# Antibody Fv designs against HypC

The target is the bacterial [NiFe] hydrogenase metallocenter assembly protein HypC.

Target sequence: MCLAIPGELVELVEKHGLRFGKVRFAGVSREVCMEYQPQAQIGDFVLVHVGFAISTIDREEAAKAWEVLEALGQTEELRDGLEER

Starting Fv, numbered sequentially along each chain: VH: DVQLQESGPSLVKPSQTLSLTCSVTGDSITLGFWSWIRKFPGNRLEYMGYVFYKGLTNYNPSLKSRISITRDTSKNQYYLDLNSVTTEDTATYYCANLVDFYWGQGTLVTVSA VL: DIVLTQSPATLSVTPGNSVSLSCRASQSVRRMLHWYQQKSHESPRLLIKYASTLESGIPSRFRGRGRGTRFRLSINSVETEDFGMYFCQQMDPYTITFGGGTKLEIK

Folding the sequences together gives this model.
């Protein structure tokens, strides 16, 4: 199962014939390739994996996706916190 | 400018765990996709895996049983652990962000008795 | 998975001449194909991203073209600094692979 980060599409730009978007994740924004989501519009939410928007979702689904990631991340951080580096 | 720097031992014995650190400066690792790549003798490059948000990972299936990639956002570092190494794991190891196209200098790790 | 096949494996050229390097994908990667140069004892250096976009700071003698399964990297009037290894790399949302490389060497 491939997990993705939900974010809000806040800008669209075209660079050399490719669609890119600025996607906001909890206060931090990253440029994301939008070529796999040609229908996405500013204000939509997207699921982002490895710098690509792989799905377009609504706000309710984005909130649910964040809840899942927070739960998985809390579990993962607990395990990582028990290991020293 | 974003910089990545590998560190760790240059010599590891067979059957041991190869452990490397990537130190990142110039950006937070929190939301990025932070990868390990290796180059074998003979110039073949292999994607090993990445770690991203909340410590979630993606691994090359060929390494899945032996690889662990973790991170520590408080140190802005991420790590490679490759278990049960053999001489076939001798390579130059790179940390990289393949989304934003950043690469470390690489570190040669030799696996030898 | 997606296999990238680079040809030729070695390309010998006299400085001043032009060359073209090939990368072929086993299935379409659209324009998600990047070209790197790697000289001895250095990390890979991005030359071309998304098949045809020249990376900032890369000389205009480098040009990428192609889409789908067939891609080429051209170097017009090869300079001595251009000798080394060249790799293509693809990334789709689920897989990341590299080509086997082309060694560009002095004739």

All structures and binding outcomes here are predictions from modelled interfaces, not measurements.

## Round 1: heavy-chain L31W and F33Y

Leu31 packs against target Phe25 and Val28, and Phe33 against target His49 and Val50. What do L31W and F33Y do?

Prediction: The pair ranks better and becomes the running best. Trp31 retains Phe25, while Tyr33 packs against Val50 and hydrogen-bonds to its backbone. The added hydroxyl may help, though neither change is tested alone.

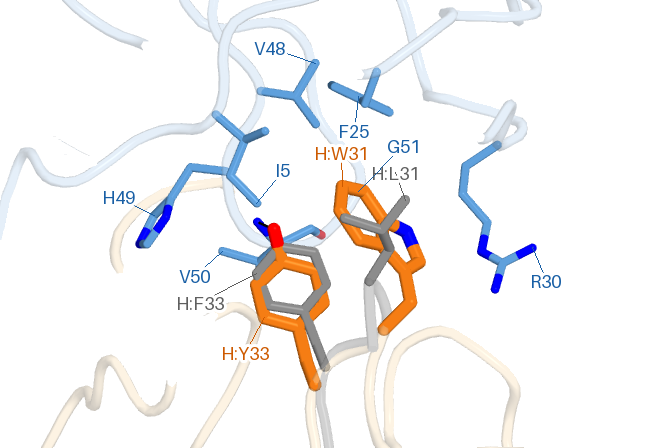
Heavy-chain L31W and F33Y near target Phe25, His49 and Val50, with old side chains gray, new ones orange and target residues blue. The close-ups each come from a single predicted structure, whose polar contacts are dashed; the text counts only contacts that most of the models share.

## Round 2: heavy-chain K54I, light-chain D92T

Lys54 forms a salt bridge with target Glu70 and touches Gly73; Asp92 grazes target Tyr36 and Phe52. How do K54I and D92T fare?

Prediction: They are neutral, so the running best stands. Ile54 meets target Leu69 and Leu72, and Thr92 stays peripheral. Hydrophobic packing may offset the lost charge pair.

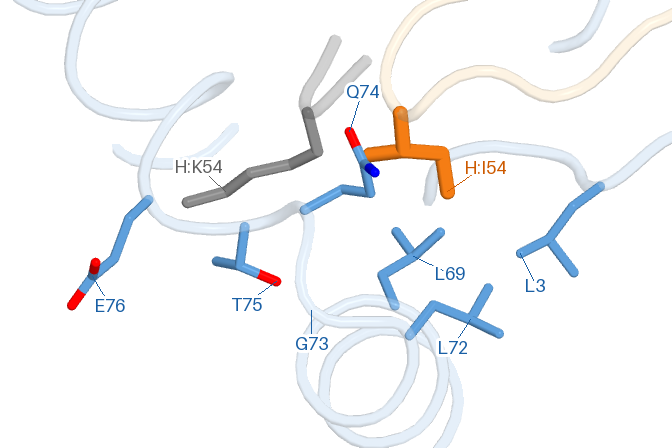
Heavy-chain K54I near target Leu69, Leu72 and Gly73.

## Round 3: heavy-chain V99Q, light-chain R30L

Val99 rests on target Val50. Arg30 hydrogen-bonds to the target's Glu35 backbone and contacts Tyr36. What follows from V99Q and R30L?

Prediction: The variant ranks lower. Polar Gln99 only brushes Val50, and Leu30 keeps Tyr36 but loses the hydrogen bond. Either loss could matter.

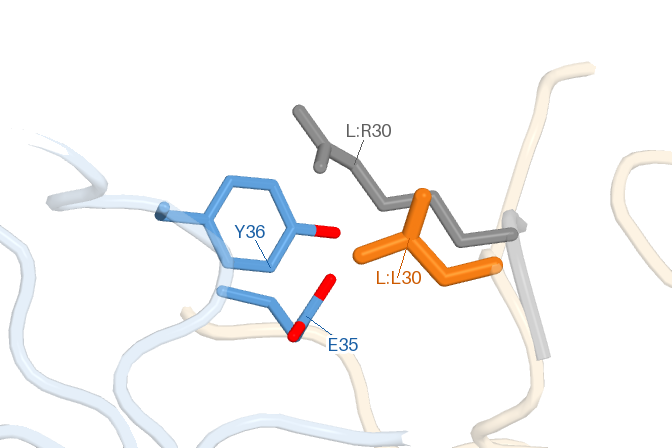
Light-chain R30L near target Glu35 and Tyr36.

## Round 4: heavy-chain L56F, light-chain Y94V

Leu56 contacts target Leu3 and Leu72, and Tyr94 contacts target Ile54. What about L56F with Y94V?

Prediction: The modelled interaction gets weaker. Phe56 additionally reaches target Leu69 and Gly73, but Val94 loses Ile54. Extra packing at one site may not repay a lost ring at another.

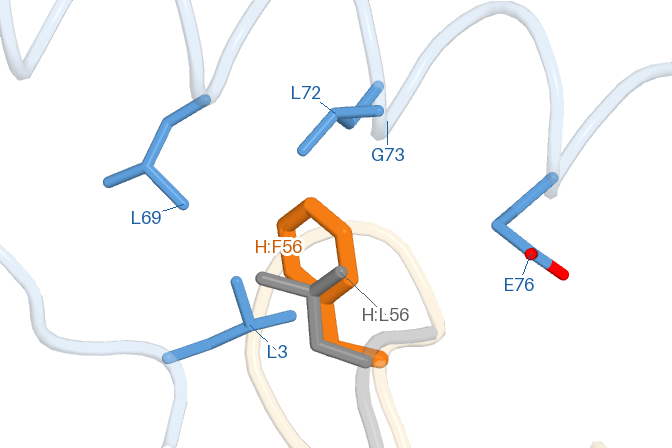
Heavy-chain L56F near target Leu3, Leu69 and Leu72.

## Round 5: heavy-chain K54S, light-chain Y50G

Lys54 pairs with target Glu70, while Tyr50 lies against target His16, Leu18 and Phe20. How do K54S and Y50G compare?

Prediction: They rank far worse, and the model finds no reliable placement. Removing both a charge pair and a broad aromatic contact probably costs too much.

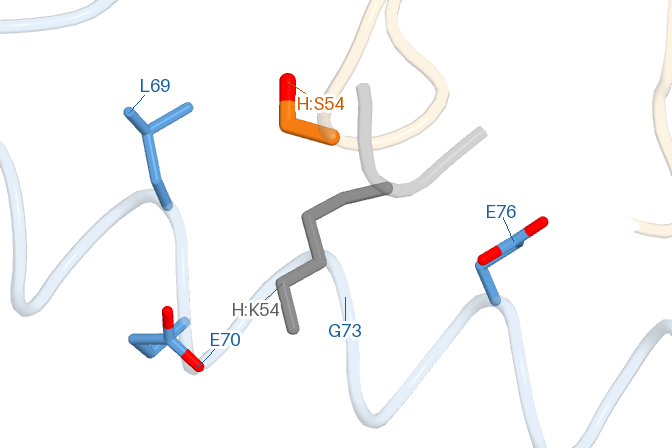
Heavy-chain K54S, overlaid on the earlier pose, near target Glu70 and Gly73.

## Round 6: heavy-chain T30S, light-chain D92T

Thr30 has no consistent target contact, and Asp92 skims target Tyr36 and Phe52. What do T30S and D92T bring?

Prediction: This design ranks higher and becomes the running best. Ser30 still lacks a consistent contact, and Thr92 adds only a faint touch on target Val50. The contacts do not explain the gain.

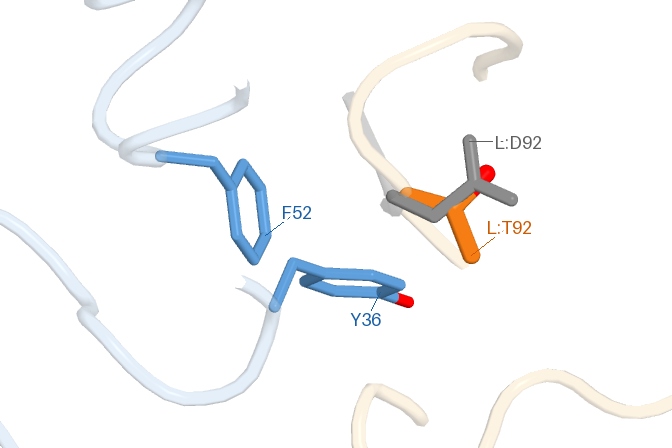
Light-chain D92T near target Tyr36 and Phe52.

## Round 7: heavy-chain Y53F, light-chain R30L

Tyr53 packs against target Ile5, Trp66 and Leu69 and hydrogen-bonds to Glu70. Arg30 now also forms a salt bridge with target Glu35. What happens with Y53F and R30L?

Prediction: The pair is deleterious. Phe53 trades Trp66 and Glu70 for target Gln74, Thr75 and Leu78, and Leu30 keeps only Tyr36. Losing polar links to both glutamates is a plausible cause.

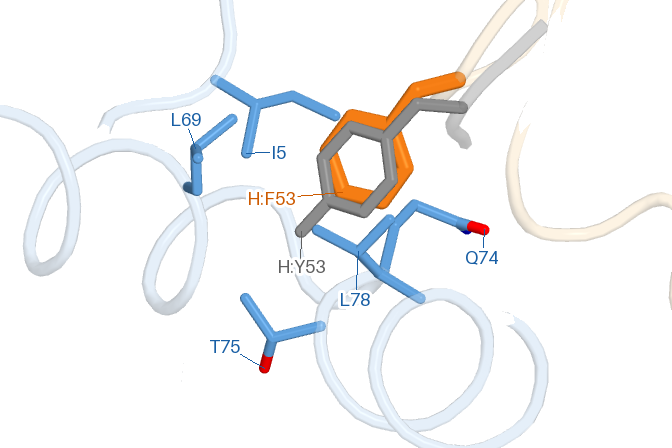
Heavy-chain Y53F near target Ile5, Leu69 and Leu78, with the old binder overlaid on the new pose.

## Round 8: heavy-chain K54G, light-chain P93A

Lys54 now pairs with target Glu70 and Glu77; Pro93 sits against target Tyr36, Phe52 and Ile54. What is the effect of K54G and P93A?

Prediction: Binding is far less likely, by the model, and no dependable pose emerges. Glycine cannot form salt bridges and alanine lacks proline's ring, so both loops may lose grip and rigidity.

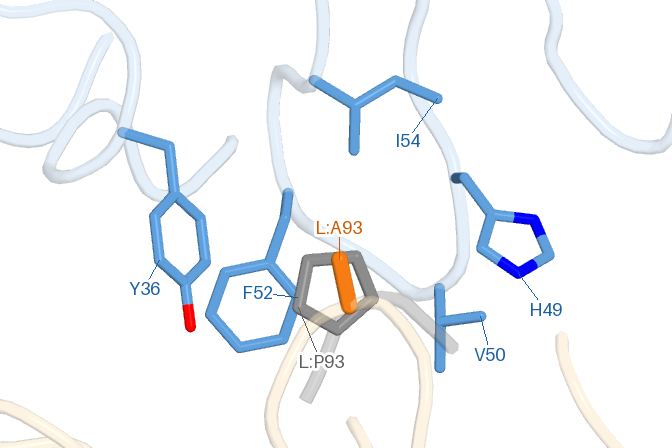
Light-chain P93A near target Tyr36, Phe52 and Ile54.

## Round 9: heavy-chain Y53N, light-chain T92D

Tyr53 contacts target Ile5, Trp66, Leu69 and Glu70, while Thr92 lies at the interface's edge. Where do Y53N and T92D lead?

Prediction: The design ranks worse. The pose shifts, Asn53 hydrogen-bonds to target Gln74, and heavy-chain Lys54 loses Glu70. Asp92 remains marginal. A small amide probably cannot replace the ring's packing, although the reversal at 92 may contribute.

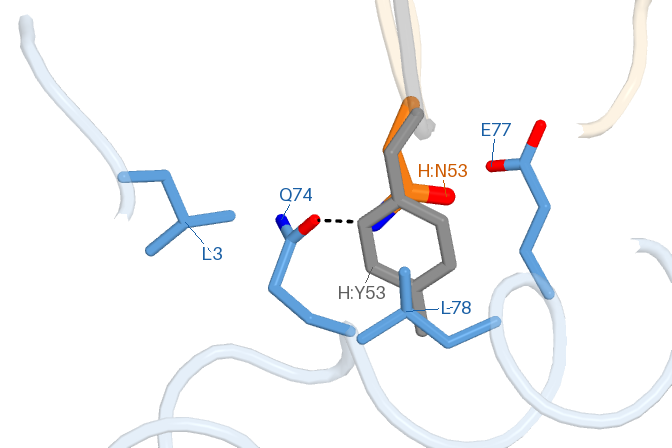
Heavy-chain Y53N near target Gln74, Glu77 and Leu78, with the old binder overlaid on the new pose.

## Round 10: heavy-chain K54P, light-chain Y50F

Lys54 bridges target Glu70 and Glu77, and Tyr50 covers target His16, Leu18 and Phe20. How does the model judge K54P with Y50F?

Prediction: The modelled interaction weakens. Phe50 keeps all three partners, but Pro54 contacts only target Gln74, and heavy-chain Tyr53 loses target Trp66. This suggests disruption around the proline.

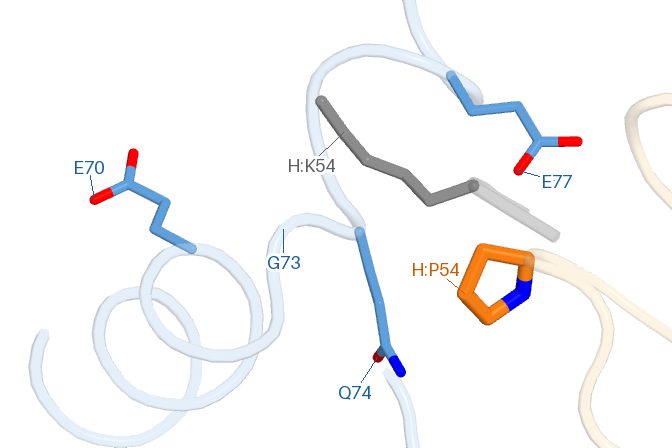
Heavy-chain K54P near target Glu70, Gln74 and Glu77.

## Round 11: heavy-chain Y50D, light-chain P93G

This Tyr50 touches target Val50, and Pro93 meets target Tyr36, Phe52 and Ile54. What do Y50D and P93G do?

Prediction: They rank lower. Asp50 hardly reaches Val50, and Gly93 only grazes target His49 and Phe52. Losing proline's hydrophobic packing is a likely cost, though the changes cannot be separated.

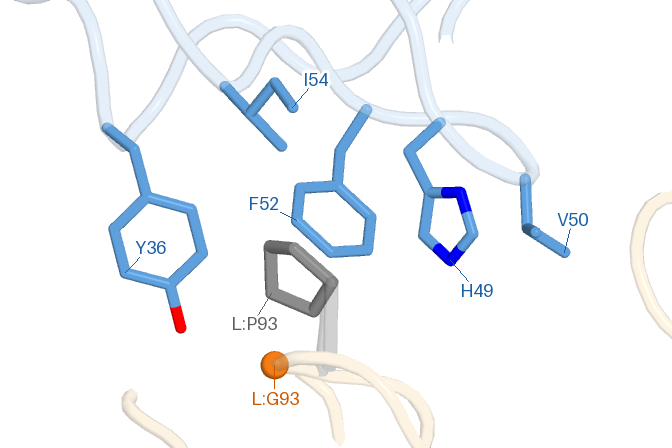
Light-chain P93G near target Tyr36, Phe52 and Ile54.

## Round 12: light-chain R31N and Y50F

Arg31 hydrogen-bonds to the backbone of target His16 and Gly17, and Tyr50 packs against target His16, Leu18 and Phe20. How do R31N and Y50F fare?

Prediction: They are strongly deleterious. Phe50 again keeps its partners, but Asn31 touches only Leu18, and light-chain Thr53 loses its hydrogen bond to His16. Asparagine is probably too short to replace arginine's backbone bonds.

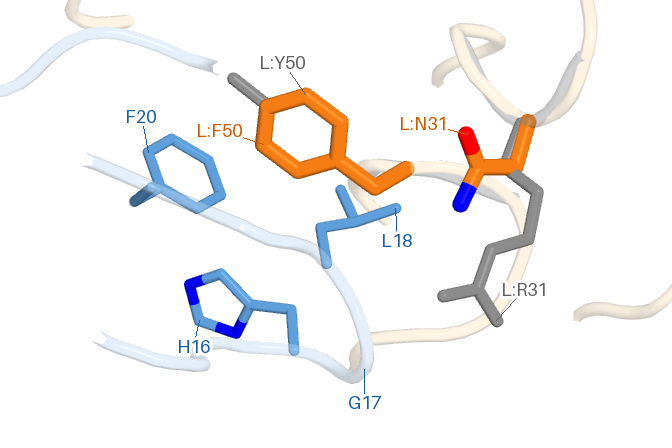
Light-chain R31N and Y50F near target His16, Gly17, Leu18 and Phe20.

## Round 13: heavy-chain Y50W, light-chain P93A

Tyr50 rests on target Val50, and Pro93 on target Tyr36, Phe52 and Ile54. What follows from Y50W with P93A?

Prediction: The variant ranks far lower, with no trustworthy pose. Tryptophan may crowd the site, but P93A also appears in round 8's large drop, casting suspicion on losing proline.

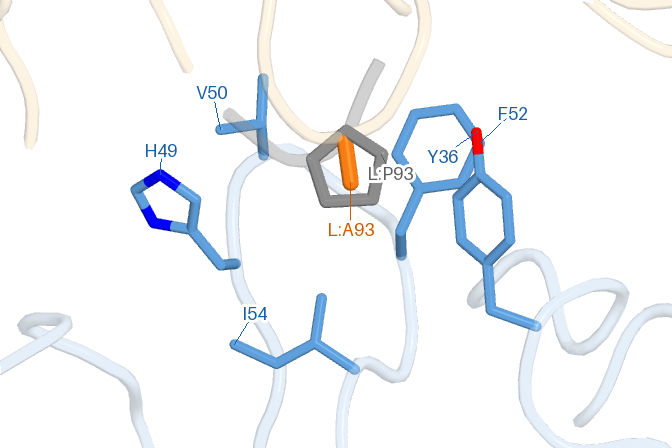
Light-chain P93A beside target Tyr36, Val50 and Phe52.

## Round 14: heavy-chain Y53K, light-chain R30N

Tyr53 engages target Ile5, Trp66, Leu69 and Glu70; Arg30 engages target Glu35 and Tyr36. What about Y53K and R30N?

Prediction: The model makes binding less likely. In a shifted pose, Lys53 pairs with target Glu77, heavy-chain Lys54 loses Glu70, and Asn30 scarcely reaches its partners. The new salt bridge apparently cannot cover these losses and the missing ring.

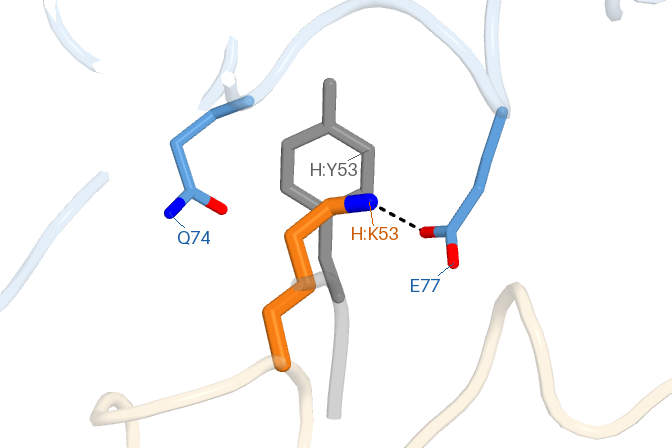
Heavy-chain Y53K near target Gln74 and Glu77, with the old binder overlaid on the new pose.

## Round 15: light-chain M32F and P93V

Met32 contacts target Leu18, Cys33, Glu35 and Phe52, and Pro93 contacts target Tyr36, Phe52 and Ile54. How do M32F and P93V compare?

Prediction: They rank much worse. Val93 keeps proline's partners, Phe32 trades Leu18 for Tyr36, and light-chain Arg30 loses its backbone bond to Glu35. Shape and loop geometry may matter beyond hydrophobicity.

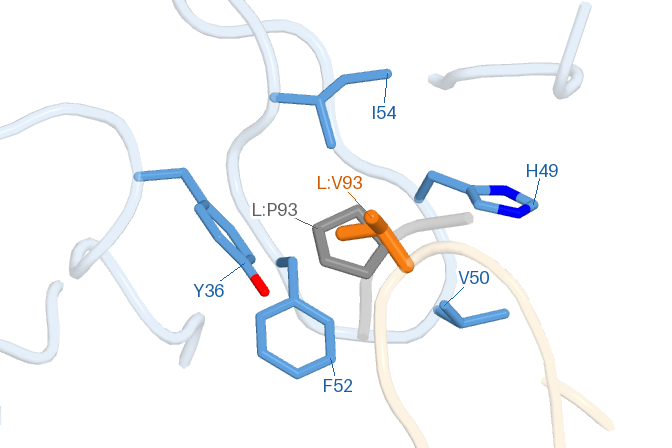
Light-chain P93V near target Tyr36, Phe52 and Ile54.

## Round 16: heavy-chain Y50E, light-chain M91L

Tyr50 packs against target Val50, while Met91 only brushes target Val50 and Phe52. What do Y50E and M91L bring?

Prediction: The pair is beneficial and becomes the running best. Glu50 makes little contact, but Leu91 packs against both Val50 and Phe52. Branched leucine may fit this hydrophobic patch better, though its contribution is not isolated.

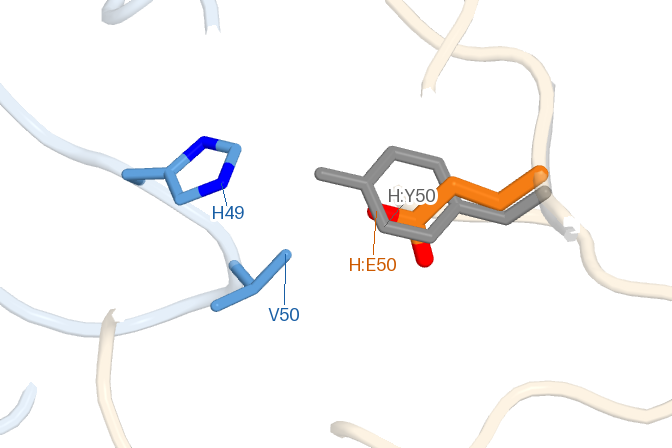
Heavy-chain Y50E near target His49 and Val50.

## The resulting design

The best design overall carries heavy-chain T30S, L31W, F33Y and Y50E with light-chain M91L and D92T. It ranks far better than the start, with moderate confidence in its predicted interface.

Its sequence: VH: DVQLQESGPSLVKPSQTLSLTCSVTGDSISWGYWSWIRKFPGNRLEYMGEVFYKGLTNYNPSLKSRISITRDTSKNQYYLDLNSVTTEDTATYYCANLVDFYWGQGTLVTVSA VL: DIVLTQSPATLSVTPGNSVSLSCRASQSVRRMLHWYQQKSHESPRLLIKYASTLESGIPSRFRGRGRGTRFRLSINSVETEDFGMYFCQQLTPYTITFGGGTKLEIK

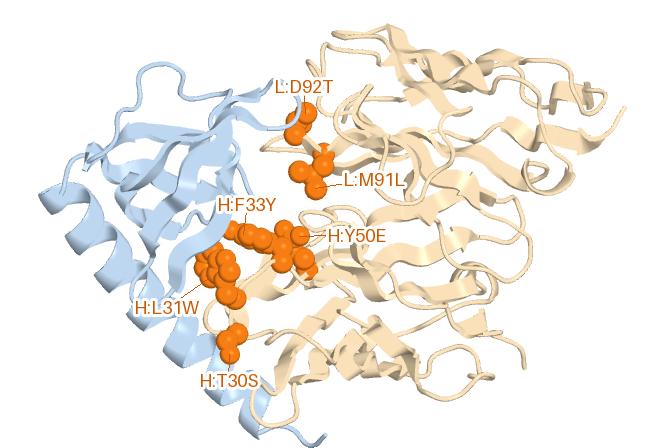
The whole complex, with the target pale blue, the binder pale orange and side chains differing from the start as orange spheres.

## What the predictions favor for HypC

The predictions favor close hydrophobic packing around target Val50, Phe52 and Ile54, supplied by light-chain Leu91, Pro93 and Tyr94 and by heavy-chain Val99 and Tyr33, which also bonds to the target backbone. Flexible light-chain Met32 borders this patch. Aromatic rings suit heavy-chain 31 against target Phe25 and Val28, heavy-chain 53 against target Ile5 and Trp66, and light-chain 50 against target Leu18 and Phe20.

Long, positive side chains suit the polar sites: light-chain Arg30 at target Glu35, light-chain Arg31 at the target's His16–Gly17 backbone, and heavy-chain Lys54 at target Glu70, where isoleucine may be tolerated.

The predictions disfavor replacing light-chain Pro93 or heavy-chain Tyr53, shortening either arginine, and putting serine, glycine or proline at heavy-chain 54. Because every change comes paired with another, these single-position preferences remain inferences.